# Mutating a minibinder against Leuconostoc TetR

The target was TetR from Leuconostoc.

Target sequence: MKTNKNTIIYDTVEKRIVSEFLKLLQSVGYKQITVSQLIINSQINRSTFYAHFLDKEDLITHLQVNLLTELTKDLPEVNVYSLNDQDIVRGRIETIINRVYDKKALFKLFYSDKSDGLFFSRFSNFSEQLLLQTDIPERMTVPEVYSFAVIDGVMVNLIQNWIKRDFVETPEEFSGIVSHILPIMFKGIIA

Starting minibinder: MSARARRYFRRRRILGRLLFNAFLFYVSGRRHHRHNRAVRLEARAEYNFSTRLYDRFLDRLRRQ

A model of the two together, with the target as the first chain:
């Protein structure tokens, strides 16, 4: 990899902006954060902030969507064939849940009332769009409005409950719970 | 699957594809176009617009 000095400086500055944003998010909440305060806390000028982010909405949106894309990065895609392979499904569930747990403080923060209130909908939309990229919707035996609510929503809702219960189950215990539930549901609504 | 159901699924898939492409552009475009403000503005606008289109489609579907 060839990394030039400007890229390293840019990434270092962006990480500092994100770090200061997350500190403010935790301490005063999203609505109270201003770009002016971020500039002061990050020890940068205004033009430098706008080189990285359009505004605070752009900043938090990128943090949340990047977090979500990391959950499924490099995982095998789900399709009708792989959905019937219990080892593939279990391995995928375990990986995603471990990735959520590795970032548990951030997930907890984004689901909290300190955040912008949009993380659940972003997570739900991400999950639904991944499902729409597969051949699974074409094999559903239940009307689309209900089958999508079940398939794409259950994983997101189970994870949300685990987060709101402060991760009481270990990742292994929670993975076992999800791995028990999801195949039963799939069998009932996918031909 | 009824003809009505096939039309709704096709439309959902089209709108979902547009939203997913806008999402990927927003996420990866920053890493590849970080110093181009016009591209970043376009990426956010496309993501926001595609999200609104998809959400309005779902709202109509649920009311039927």

All structures and changes in binding described here were computed, not measured.

## L19->F and R40->Q

The first variant combined L19->F with R40->Q and gave a large predicted loss. In the starting binder, L19 on helix 1 rested against target Q129, while R40 on helix 2 hydrogen-bonded to the backbone of target Y50 and H52. The variant could not be placed reliably on the target. Glutamine may be too short to replace arginine here, but either mutation could have been responsible.

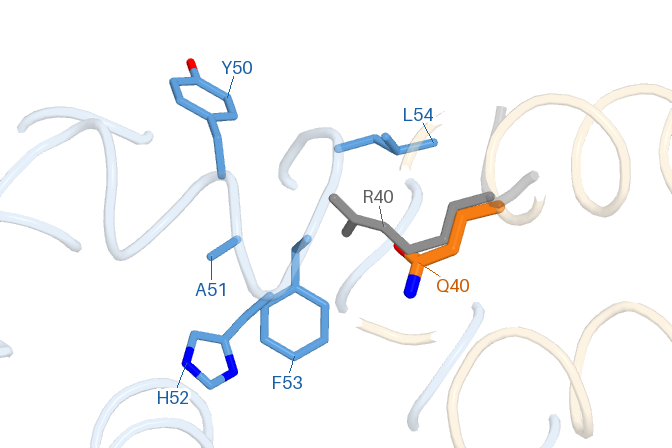
R40->Q beside target Y50, A51 and H52, with the old side chain gray, the new one orange and target residues blue. Here and below, any dashes link polar atoms that lie close in one sampled model; the text counts only contacts that most of the models share.

## Y26->N

Made on the starting design, Y26->N was expected to reduce affinity sharply. This helix 1 tyrosine had lain against target T61, H62 and V65 and hydrogen-bonded to D58 and H62. No convincing complex emerged with asparagine, which can form hydrogen bonds but probably lacked the ring's reach and packing surface.

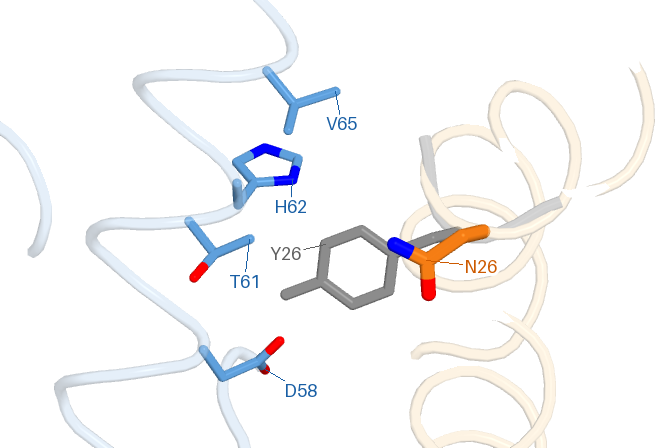
Y26->N near target D58, T61, H62 and V65.

## G16->L and R40->M

Pairing G16->L with R40->M produced a variant that greatly underperformed the starting design in silico. Its placement was uncertain. Binder G16 had sat close to target Q129, L132 and Q133, where leucine might crowd the interface. Methionine at position 40, meanwhile, cannot donate arginine's side-chain hydrogen bonds to the target backbone.

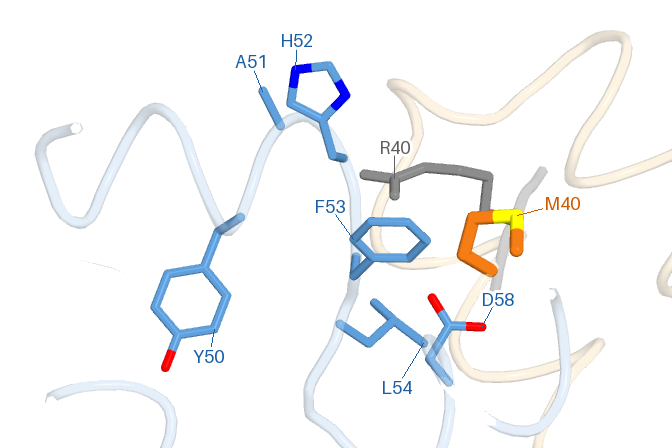
R40->M alongside target Y50 through L54.

## R12->S and L58->F

R12->S together with L58->F brought a predicted loss, so the starting design remained the best so far. Binder R12 had formed salt bridges with target E128 and E144 and packed against L132 and F148. Serine offered only a hydrogen bond to E144. On helix 2, the new F58 reached target E128 and F148, apparently too little compensation, and binder F20, F23 and Y26 also shed contacts.

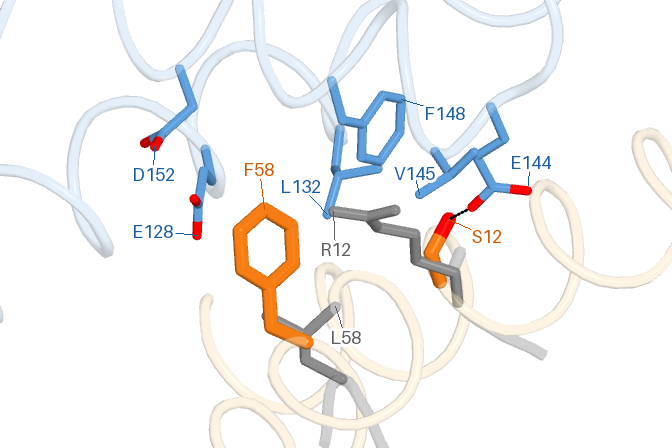
R12->S and L58->F among target E128, L132, E144 and F148.

## R30->K

R30->K was expected to enhance affinity, and this variant became the best design so far. From the end of helix 1, lysine did what arginine had done: it paired with target E14, hydrogen-bonded to the H52 backbone and leaned on F53 and H62. The retained positive charge suited the glutamate, but these unchanged contacts did not explain the gain.

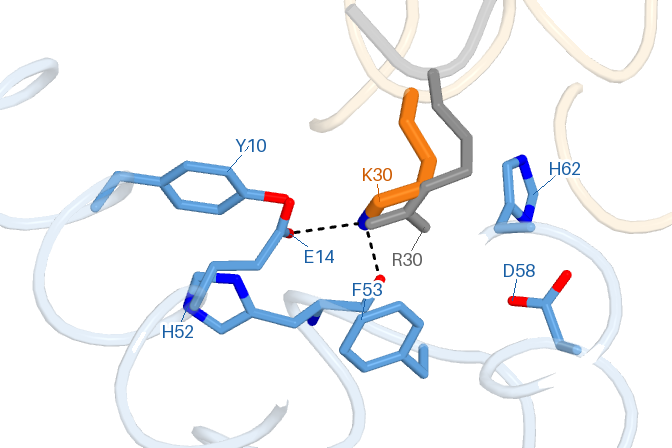
R30->K with target E14, H52, F53 and H62.

## F23->W and L41->R

Adding F23->W and L41->R yielded a large predicted gain, and both were carried forward with K30. On helix 1, W23 kept phenylalanine's packing against target V65 and F126, reached L68 and hydrogen-bonded to T69. Tryptophan's larger ring and NH group plausibly suited this greasy patch with a polar edge. On helix 2, R41 touched target L54 just as leucine had.

Elsewhere, binder L19 and D55 engaged target N125 and binder Y47 met target T61, while binder V27 and R37 lost packing. The contacts pointed toward W23, although neither mutation was tested alone.

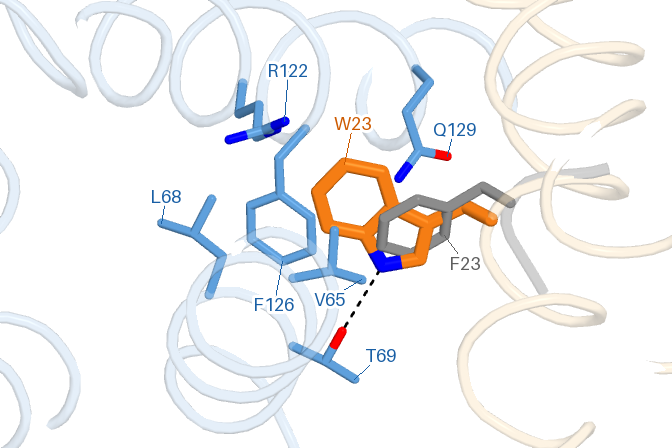
F23->W amid target V65, L68, T69 and F126.

## Y8->I

Y8->I left predicted binding essentially unchanged and was not kept. Tyrosine and isoleucine each only grazed target E144, suggesting that this early helix 1 position contributed little.

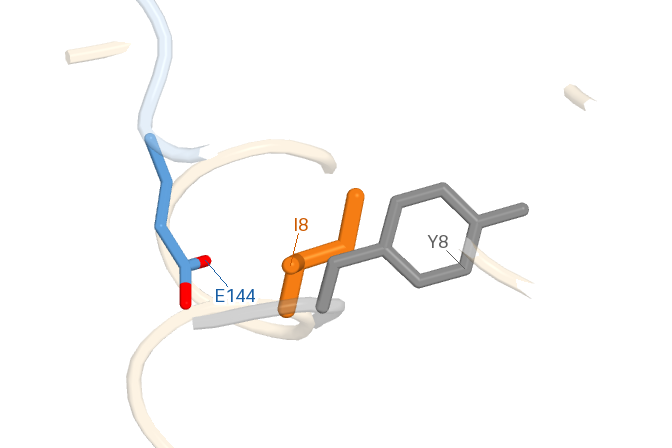
Y8->I next to target E144.

## R12->Y, K30->V, R44->S and L58->E

A variant carrying R12->Y, K30->V, R44->S and L58->E was expected to be a much weaker binder than the best design so far. It had no dependable binding arrangement. The mutations removed the positive partners of target E128 and E144 (binder R12), target E14 (binder K30), and target D55 and E57 (binder R44). They also put a negative charge near target E128. Poorer charge matching was a likely cause, though the individual effects could not be separated.

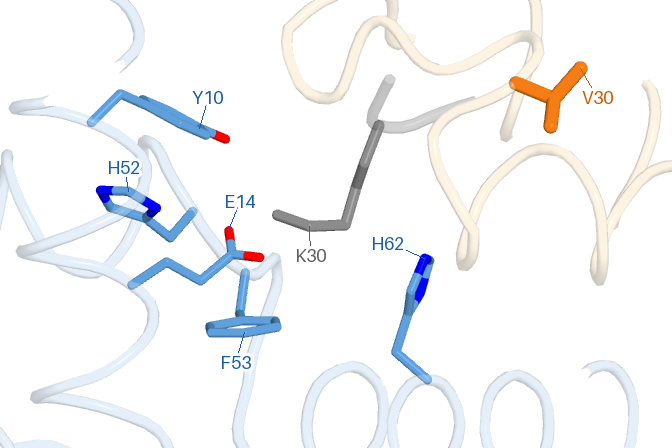
K30->V overlaid on the earlier design's pose, with target Y10, E14 and H52.

## Y47->W and T51->N

With Y47->W and T51->N, both on helix 2, the design underperformed in silico and was set aside. W47 covered target T61 and V65 as tyrosine had, and N51 stayed at the fringe, near target N125 and Q129. Contacts on helix 1 were both gained and lost, and the losses included binder R12's salt bridge to target E128. A shift in how the binder sat may therefore have mattered.

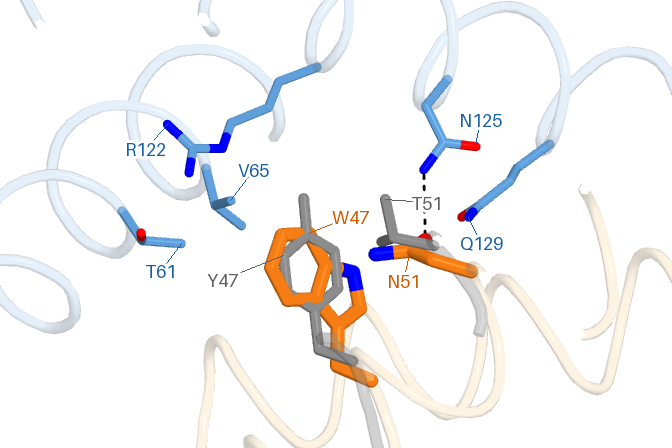
Y47->W and T51->N facing target T61, V65, N125 and Q129.

## F9->L, F20->W, R34->P and R44->F

The combination of F9->L, F20->W, R34->P and R44->F outperformed the best design so far in silico, and all four were retained. F44 gave up arginine's salt bridges to target D55 and E57 but spread across L54, E57, D58 and T61. Even acidic side chains have carbon atoms on which a ring can rest.

Binder W20 stayed against target Q129 and L130 while trading Q133 for F126. Binder L9 kept its packing on target P137 and E138 but lost a backbone hydrogen bond to E144. In the binder's loop, P34 released target T7 and stayed on Y10, joined by binder H35. Broader packing may have outweighed the lost polar contacts, but no single mutation could be credited.

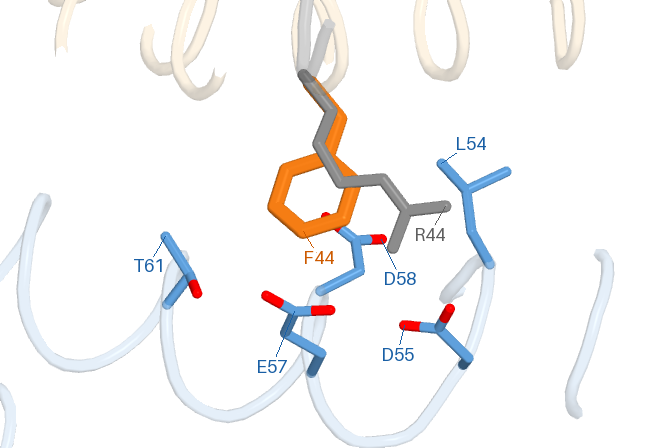
R44->F over target L54, E57, D58 and T61.

## Y8->R, L9->V, P34->W and D55->Q

Y8->R, L9->V, P34->W and D55->Q were together expected to reduce affinity and were dropped. R8 gained a salt bridge to target E144, but binder R12 lost its own, as though the arginines competed. V9 touched target E144 in place of P137 and E138, and Q55 lacked aspartate's hydrogen bond to target N125. The added contact between W34 and target N6 apparently did not make up the difference.

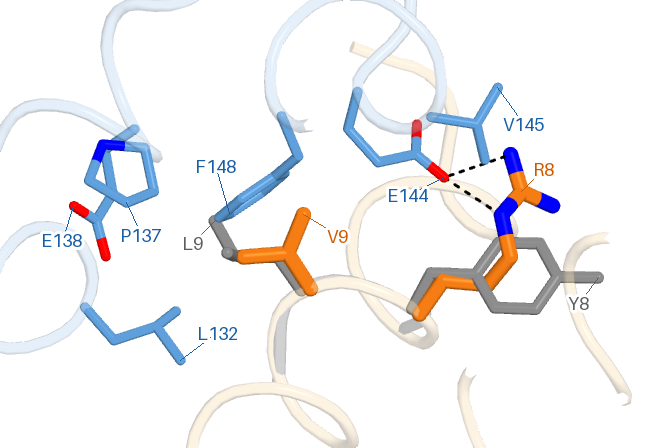
L9->V and Y8->R near target P137, E138 and E144.

## Y26->T

Y26->T caused a large predicted loss. In the best design so far, the tyrosine hydrogen-bonded to target D58 and the backbone of D58 and H62, while covering T61, H62 and V65. The threonine variant found no reliable fit, perhaps because its hydroxyl sat too close to the helix to reach those partners.

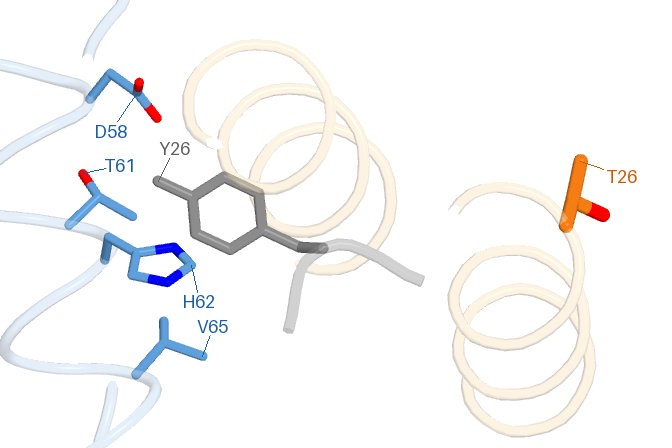
Y26->T superimposed on the earlier design's pose, with target D58, T61, H62 and V65.

## Y26->M

The Y26->M variant was expected to be a far weaker binder. Methionine offered length and hydrophobicity for the surface around target V65, yet no trustworthy complex resulted. Taken with asparagine and threonine, this suggested that the site favored an aromatic ring, a far-reaching hydroxyl, or both.

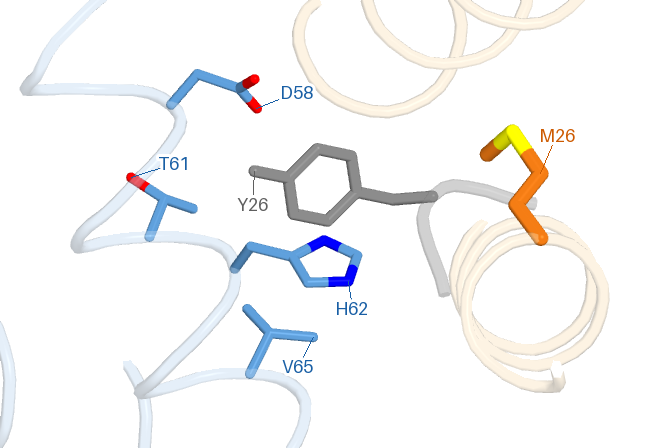
Y26->M laid over the earlier design's pose, beside target D58, T61, H62 and V65.

## L9->H

L9->H made no appreciable difference in silico, so leucine stayed. Histidine left target P137 and E138 to pack against and hydrogen-bond with E144. Nearby, binder R13 gained a salt bridge to target E144 but lost its hydrogen bond to the L132 backbone. These exchanges may have roughly cancelled.

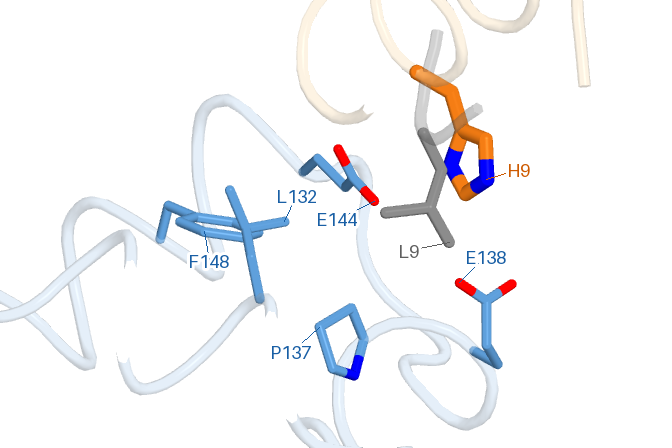
L9->H among target P137, E138 and E144.

## Y47->R

For Y47->R, the result was a steep predicted loss. The helix 2 tyrosine had rested on target T61 and V65, and with arginine the binder's position became uncertain. A flexible, charged side chain probably suited that methyl-bearing surface poorly, whereas tryptophan had at least preserved the local packing.

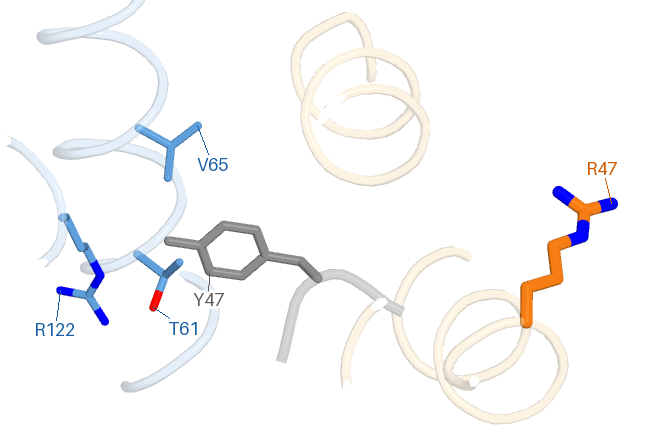
Y47->R placed on the earlier design's pose, near target T61, V65 and R122.

## Y8->F

Y8->F was predicted to be neutral and was not adopted. Phenylalanine merely brushed target E144, as tyrosine and isoleucine had, so the hydroxyl seemed dispensable.

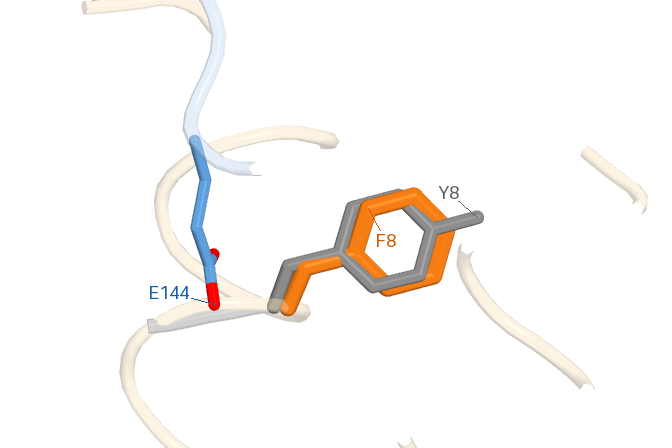
Y8->F beside target E144.

## Y8->F, R12->A, F44->L and L61->F

Combining Y8->F, R12->A, F44->L and L61->F was expected to reduce affinity greatly. No credible complex was obtained. Alanine could not supply R12's salt bridges, leucine removed the ring lying between target L54 and T61, and F61 added bulk where leucine had met target V145. Since Y8->F alone had been neutral, the other three were the likelier causes.

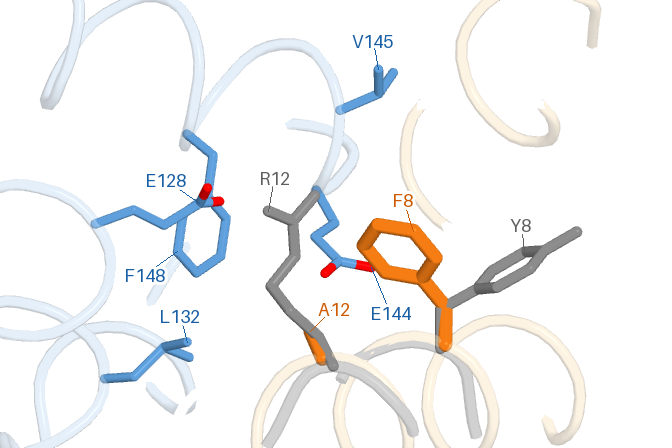
R12->A and Y8->F overlaid on the earlier design's pose, with target E128, E144 and F148.

## R12->W and R40->M

The variant with R12->W and R40->M underperformed by a wide margin in silico. Its binding mode was unresolved. Tryptophan had no charge to pair with target E128 and E144, and methionine could not replace R40's hydrogen bonds to the backbone of target Y50, A51 and H52. Either loss might have explained the result.

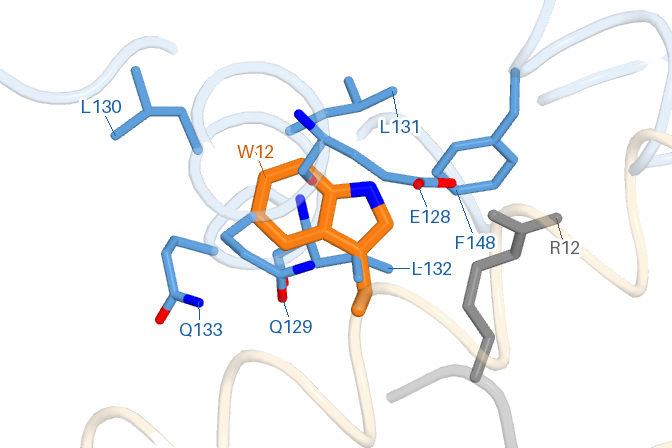
R12->W superimposed on the earlier design's pose, near target E128, L132 and F148.

## The resulting design

The best design overall carried F9->L, F20->W, F23->W, R30->K, R34->P, L41->R and R44->F. It was expected to be a far stronger binder than the starting design, and its interface was modelled with confidence.

Final sequence: MSARARRYLRRRRILGRLLWNAWLFYVSGKRHHPHNRAVRREAFAEYNFSTRLYDRFLDRLRRQ

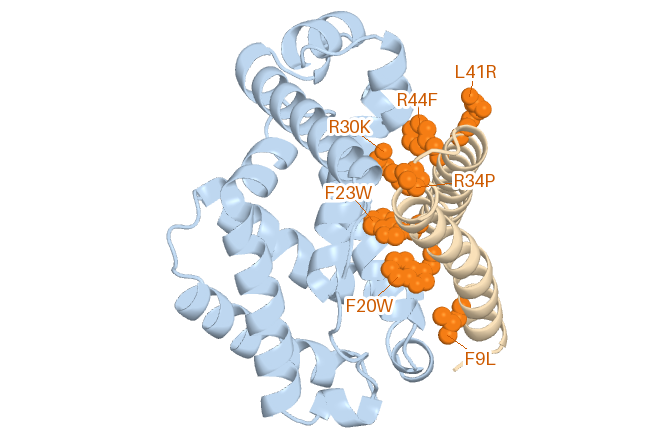
The whole final complex, with the target pale blue, the binder pale orange and side chains differing from the start as orange spheres.

## What this target wants from a binder

The predictions favored aromatic side chains across the middle of the interface. The clearest cases were binder Y26, against target D58, T61, H62 and V65, and binder Y47, against target T61 and V65. Binder W20 and W23 near target F126, and binder F44 near target L54, were also favored, though only tested alongside other mutations.

Around these rings, the predictions favored long, positive side chains: binder R12 for target E128 and E144, binder K30 (in preference to arginine) for target E14, and binder R40 for the target backbone from Y50 to H52. Every variant replacing R12 or R40 lost predicted affinity, although each carried other mutations too.

Binder position 8 tolerated isoleucine or phenylalanine, and position 9 tolerated histidine. The predictions argued against non-aromatic replacements for Y26, arginine at position 47, and stripping several positive charges from this acidic surface's binding partner at once.